A binder for this site has to cover greasy side chains while accommodating the acidic groups right beside them. The target is a Na+-translocating membrane potential-generating system MpsC domain-containing protein from Thermoanaerobacteraceae. Its mostly helical site offers leucines and isoleucines interspersed with glutamates, along with backbone groups exposed where a helix runs into a loop.

Target sequence, possibly a single domain: MKGMLESKINEEMIKITKEAIGRGAEAAKTRICEDMIIVRLSKSLTHEERQIISTAEGKRLVKELRQLLDEILKPKFTEMIMRLTGCQVVGIYRDINPEKGEYVYLFILDKNLEEDLKSR

Starting design, a minibinder of 79 residues: HRPLSREEVLRIFARLILRQADNAYKNGDSNEETEEKFVRLFRRIKAADPELFRLLKAELEQMPPNNEWIRAIFDRVEE

A model of the two together, with the target as the first chain:
């Protein structure tokens, strides 16, 4: 139950980022813990990002652009999480490591999904 | 291979920005809120990095002419 939902979230995160950014993550790893969903996206740099990420200026620029793209992505992620879980998303936190092409998202839910899934 | 020059980094980044704006248009995300975000970004670039802004304009001229939304963003920035 929980593992199947985590797998579906992985697939949707990869799909949404691929559509919005051009090249999706190669891997996604999702964990549902209490009222939180933690998603780690790996190897998600676009071709252009990979070309410039080796320089200090390129890293800064990529991070700046990704902050803007995050505002486009947030409503898409929120809709997907709500659709798959039946929970409302009450908070979203994100950080990026441009050097590794690693993105971490933390979704805070309006209820304890992990406990709720045990009763289903 | 030799490290990328600053100009090469900026050209690649300019191409990336415009491709992301084009993606937003193609994906139906070309709403007023998203437009405002790109306008603010381009204004910040114009003010802080005139070389990058020139390269953005140069890359726009190389894009197919059916990018009216992106061109409108530039028109607002240059007002």
């Amino acid at each position: 139950m929980k593992g199947m939902l985590e797998s579906k979230i992985n697939e949707e995160m990869i799909k949404i980022t691929k559509e919005a950014i051009g090249r999706g993550a190669e891997a996604a790893k999702t964990r549902i813990c209490e009222d939180m969903i933690i998603v780690r996206l790996s190897k998600s740099l676009t071709h252009e990002e990979r070309q410039i990420i080796s320089t200090a200026e390129g890293k800064r620029l990529v991070k700046e652009l990704r902050q803007l793209l995050d505002e486009i992505l947030k409503p898409k992620f929120t809709e997907m999480i709500m659709r798959l879980t039946g929970c409302q998303v009450v908070g979203i936190y994100r950080d990026i490591n441009p050097e590794k092409g690693e993105y971490v998202y933390l979704f805070i839910l309006d209820k304890n999904l992990e406990e709720d899934l045990k009763s289903r | 291979h030799r490290p990328l020059s600053r100009e090469e980094v900026l050209r690649i980044f300019a191409r990336l920005i415009l491709r992301q704006a084009d993606n937003a248009y193609k994906n139906g995300d070309s709403n007023e809120e998203t437009e405002e975000k790109f306008v603010r970004l381009f204004r910040r670039i114009k003010a802080a990095d005139p070389e990058l802004f020139r390269l953005l304009k140069a890359e726009l001229e190389q894009m197919p002419p059916n990018n009216e939304w992106i061109r409108a963003i530039f028109d607002r920035v240059e007002e």

Nothing here is measured: every structure and every effect on binding is computed. Each design makes one or more swaps in the binder, always building on the best design so far.

In silico, R6F should greatly lower affinity for the target. In the starting design, R6 sits on the binder's first helix, lying against target E57 and forming a salt bridge with it. Phenylalanine has no charge to offer a carboxylate, which is a likely source of the loss. The variant has no reliably predicted binding position, so its new contacts cannot be read.

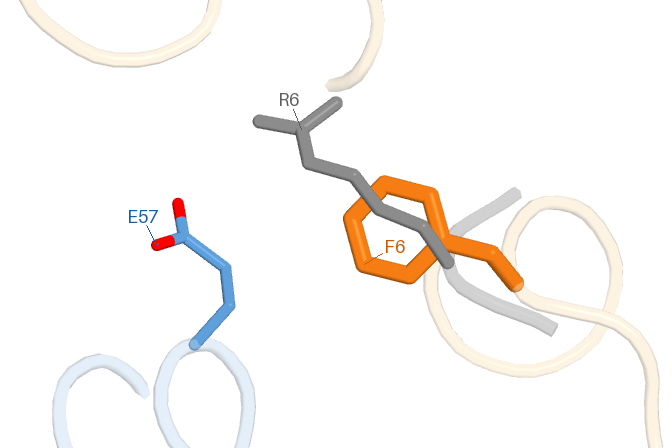
The R6F swap beside target E57, with the old side chain in gray, the new one in orange and the target in blue. Throughout, dashed lines are the polar contacts of just the one model drawn; only those that persist from model to model count as bonds in the text.

For R6Q/V9T, predicted binding shows a large loss relative to the starting design, and again the binder cannot be placed with confidence. Glutamine removes the charge that pairs with target E57, while threonine, a turn further along the helix, puts a hydroxyl where valine rests on the nonpolar target I52. Either swap could do the harm.

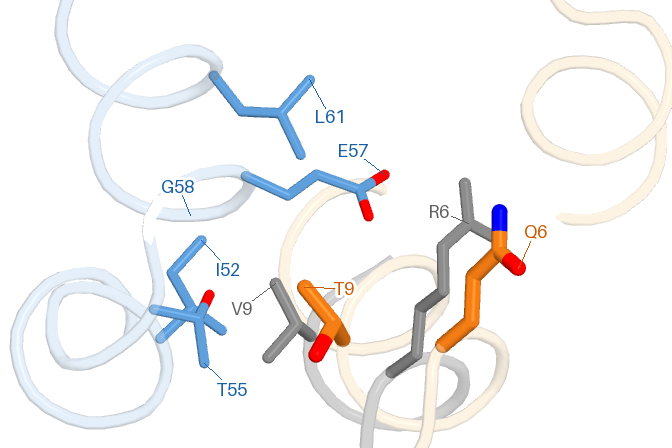
R6Q/V9T with target I52, T55, E57, G58 and L61.

Incorporating F13L/L16Y is expected to reduce affinity sharply. In the middle of the first helix, binder F13 covers target I52, L61 and L65, and binder L16 meets target E48, E49 and L65. Leucine may underfill the space the ring occupies, and tyrosine may crowd position 16. No dependable complex emerges to tell these apart, and the starting design stays in place.

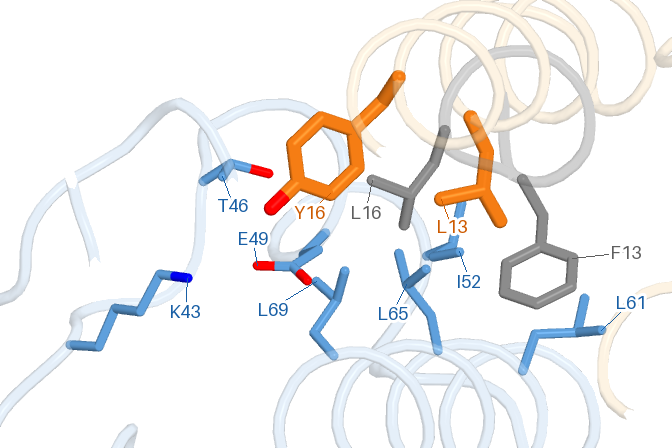
F13L/L16Y among target residues including E49, I52, L61 and L65.

Scoring I17V suggests better binding to the target. This first-helix residue only grazes target L65, both as isoleucine and as valine, so the contacts do not explain the gain. Valine keeps the branched, nonpolar character with one carbon fewer, which might ease local packing. I17V is carried forward in the new best design so far.

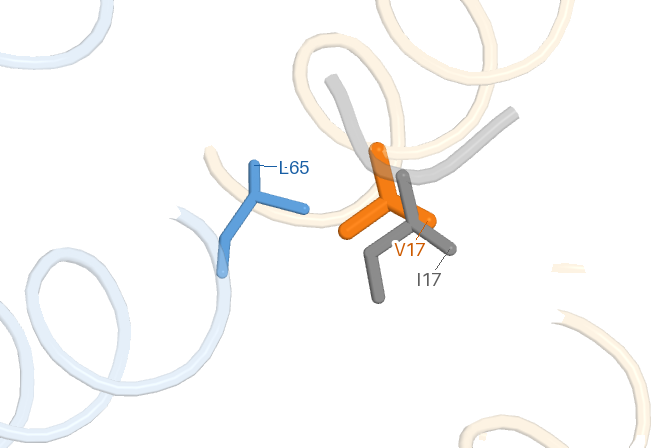
I17V next to target L65.

Where F13S/R44Y is made, predicted affinity falls steeply, and the model finds no convincing way to seat the binder. Serine is small and polar, a poor substitute for a ring spanning target I52, L61 and L65. Tyrosine, on the second helix, gives up the charge that pairs with target E64 in the starting design. The two effects are not separated, and neither swap is kept.

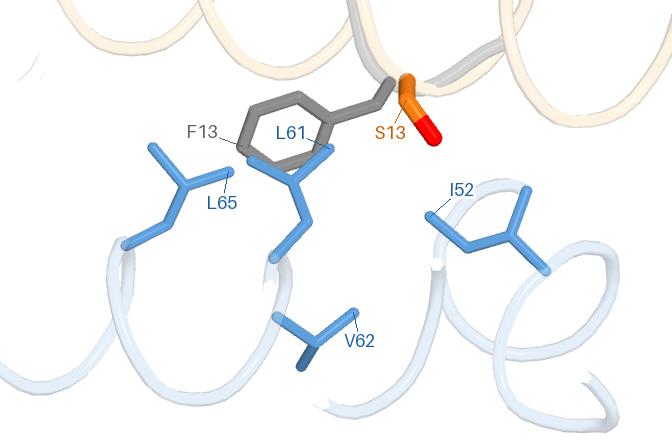
The F13S swap with target I52, L61, V62 and L65.

By computation, L41H should leave affinity about where it is. On the second helix, histidine lies against target L68 just as leucine does, suggesting that a polar ring can supply similar packing here. Elsewhere, binder D29 gains a backbone-to-backbone hydrogen bond with target E19, with no evident net benefit. The best design so far still carries only I17V.

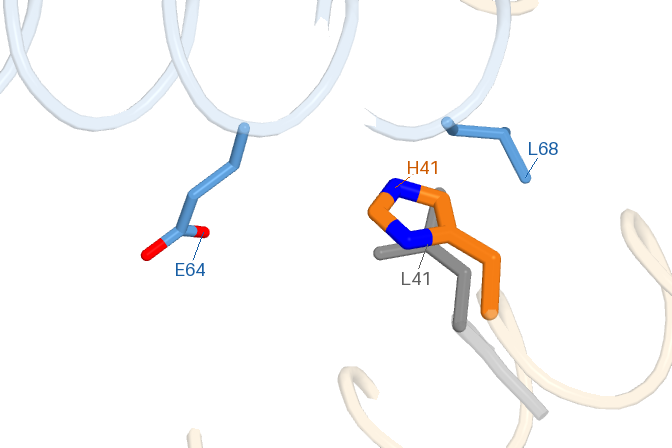
L41H with target E64 and L68.

The A24T design shows a gain in predicted binding over the best design so far. Late in the first helix, alanine brushes target A20, whereas threonine brushes target I72. The clearer change is next door, where binder N23 gains hydrogen bonds to the backbone of target E19 and A20. The larger side chain may settle this end of the helix against the target's exposed backbone. A24T joins I17V.

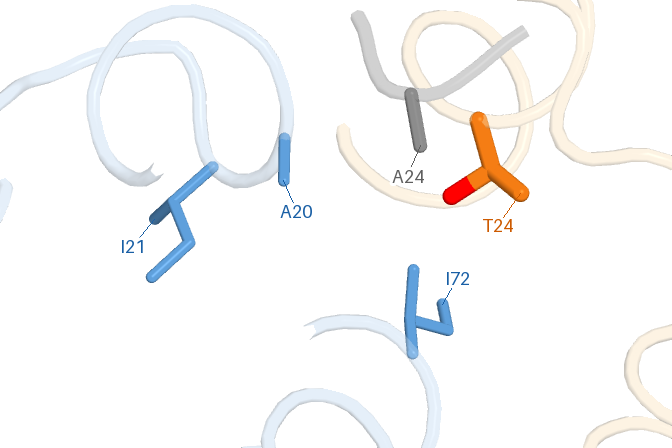
A24T with target A20, I21 and I72.

Introducing L52A is predicted to cut affinity substantially. Binder L52, on the third helix, makes only glancing contact with target L61, and alanine makes no consistent contact at all. Other binder residues shift too: R6 loses its packing on target E57, L16 leaves target L65, and N23 loses its bond to target E19, although L4 and N27 pick up contacts. Such scattered effects suggest that L52 supports the arrangement of the binder's helices, so a residue can matter while hardly reaching the target.

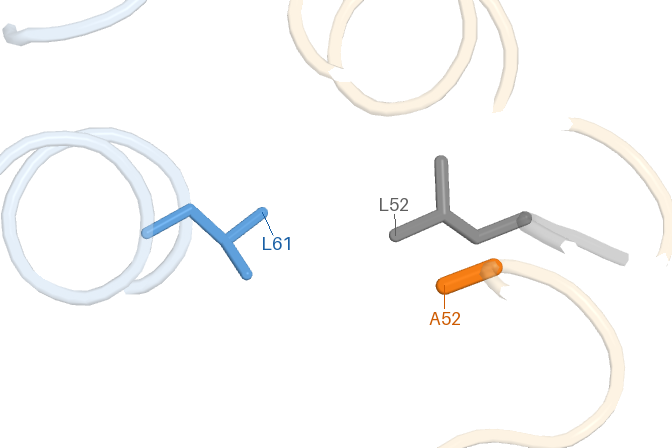
L52A near target L61.

Modelling R44L points to much poorer binding. In the best design so far, this second-helix arginine only skims target E64, and leucine instead skims target R60. Binder L4 and L41 gain packing, but R6 no longer lies against target E57, and binder N23 loses its bonds to the target backbone. A positive charge near an acidic surface may be useful even without a steady salt bridge. Arginine stays.

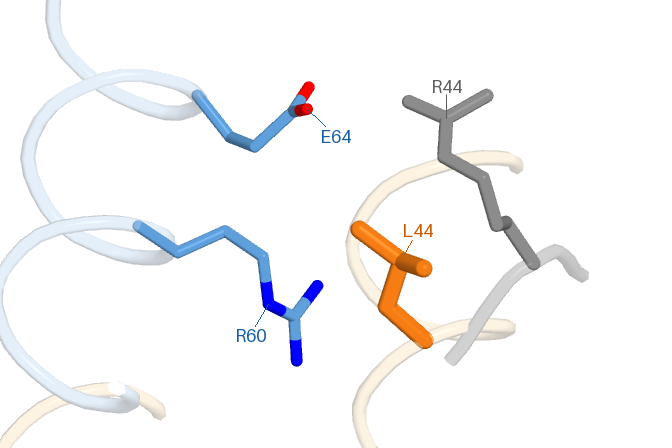
R44L with target R60 and E64.

With F38L, the binder's computed affinity drops a long way. F38 reaches from the second helix to target L68, while the leucine variant yields no trustworthy bound arrangement. Both side chains are hydrophobic, so the size or flat shape of the ring probably matters, either against the target or within the binder's own core.

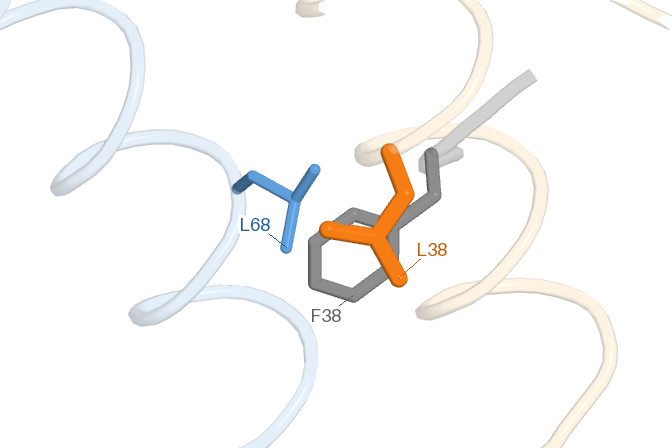
F38L near target L68, with the variant laid onto the earlier design's pose.

In silico, L16A/L41H should raise affinity markedly. Alanine at binder position 16 keeps contact with target E48 but lets go of target L65, which binder V17 now presses against. Histidine at position 41 retains target L68 and adds target E64, a plausible fit for a polar ring between a leucine and a carboxylate.

Further along, binder T24 now nestles against target I21 and hydrogen-bonds to its backbone, while binder N23 gives up its backbone bonds and binder N27 leaves target E19. The smaller residue at 16 may let the first helix sit differently. L41H alone was neutral earlier, but that design lacked T24 and L16A has not been tested alone, so the credit belongs to the pair. Both swaps are carried forward with I17V and A24T.

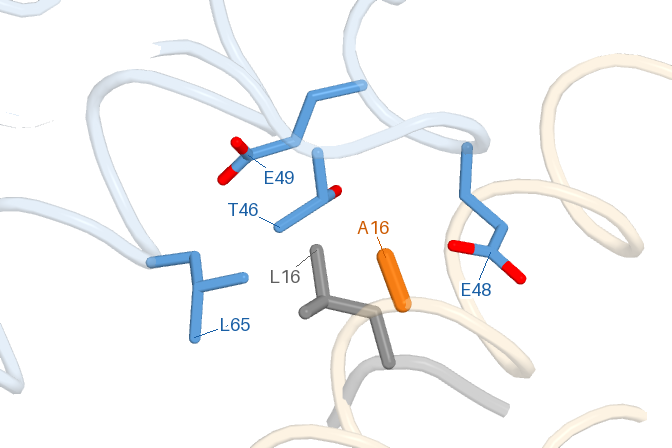
The L16A swap with target T46, E48, E49 and L65.

For N27Q, the predicted result is a large loss of binding against the best design so far. Asparagine, at the end of the first helix, fits against target G22 in the loop. Glutamine makes only faint contact with target K18, E19 and G22. The amide is the same, so its extra methylene probably makes it too long for this close approach.

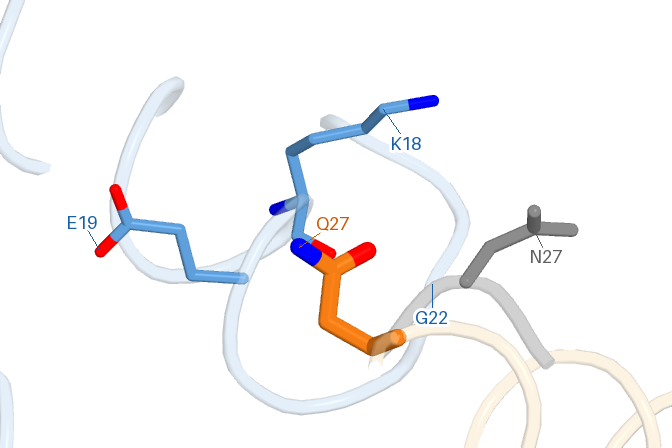
N27Q with target K18, E19 and G22.

Incorporating I12K is expected to weaken binding considerably. Binder I12, on the first helix, rests on target E48, Q51 and I52. Lysine keeps the latter two and even hydrogen-bonds to target Q51, but it loses target E48 despite their opposite charges. Binder A16 also leaves that glutamate, and binder F38 leaves target I72. A new hydrogen bond apparently cannot repay the loss of a compact hydrophobic side chain.

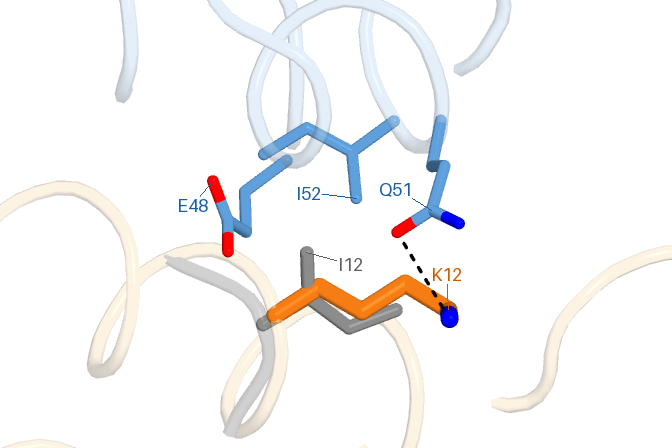
I12K with target E48, Q51 and I52.

Scoring I12T suggests far poorer binding. Threonine still touches target E48, Q51 and I52, but it is smaller and more polar. Down the helix, binder Q20 moves its backbone hydrogen bond from target I21 to A20, binder T24 loses its hold on target I21, and binder N27 bonds to the backbone of target E19. Together with the lysine result, this implies that position 12 needs nonpolar bulk.

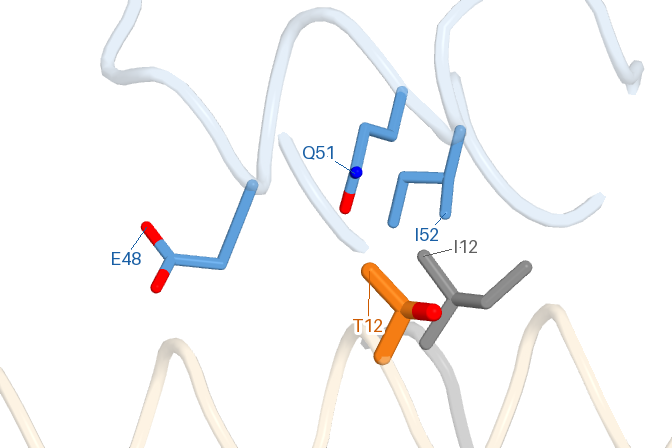
I12T with target E48, Q51 and I52.

Where H41V is made, modelled affinity falls sharply. Valine keeps target L68 but no longer reaches target E64, and binder T34 loses contact with target I72. It may simply be too short, and its branching near the backbone is less comfortable in a helix. Since leucine matched histidine in an earlier design, nonpolar character alone is an unlikely explanation.

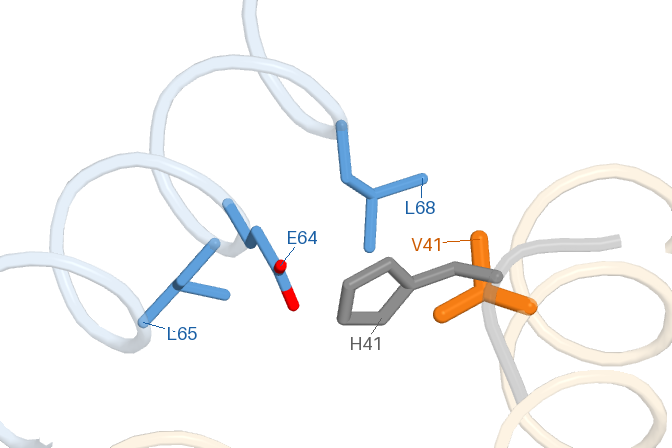
H41V with target E64, L65 and L68.

In silico, R6M should lower affinity by a wide margin, and no credible bound position is found. Methionine is long and flexible like arginine, but it cannot form the salt bridge with target E57. As with phenylalanine, the missing positive charge is the simplest inference.

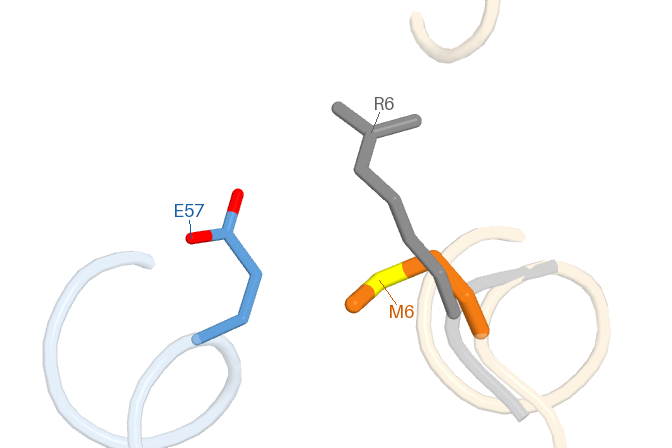
R6M beside target E57.

The best design overall is L16A/I17V/A24T/L41H. It is predicted to bind far better than the starting design, and its interface is modelled with confidence.

Final sequence: HRPLSREEVLRIFARAVLRQADNTYKNGDSNEETEEKFVRHFRRIKAADPELFRLLKAELEQMPPNNEWIRAIFDRVEE

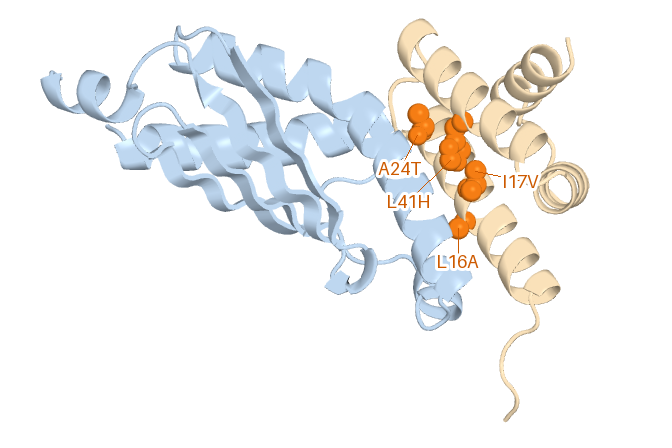
The whole final complex, with the target in pale blue, the binder in pale orange and the side chains that differ from the start as orange spheres.

The predictions favor a binder that lays two helices across the target's hydrophobic patch. On the first, nonpolar V9, I12, F13 and V17 together cover target I52, L61 and L65, with bulk retained at 12 and 13 and smaller residues at 16 and 17. On the second, aromatic F38 meets target L68 and I72, T34 and K37 also contact target I72, and H41, favored in combination with A16, spans target E64 and L68.

Around that patch, the favored design answers acids with positive charge: binder R6 pairs with target E57 and binder R19 with target E48. Near the target's loop, binder Q20, T24 and D29 hydrogen-bond to exposed backbone, and the short amide of binder N27 fits against target G22.

In the binder, the predictions argue against removing the charge at 6 or 44, making 12 polar, lengthening 27, putting valine at 41, or shrinking F38 or the seemingly peripheral L52. Replacing F13 also looks risky, although that evidence comes only from paired swaps.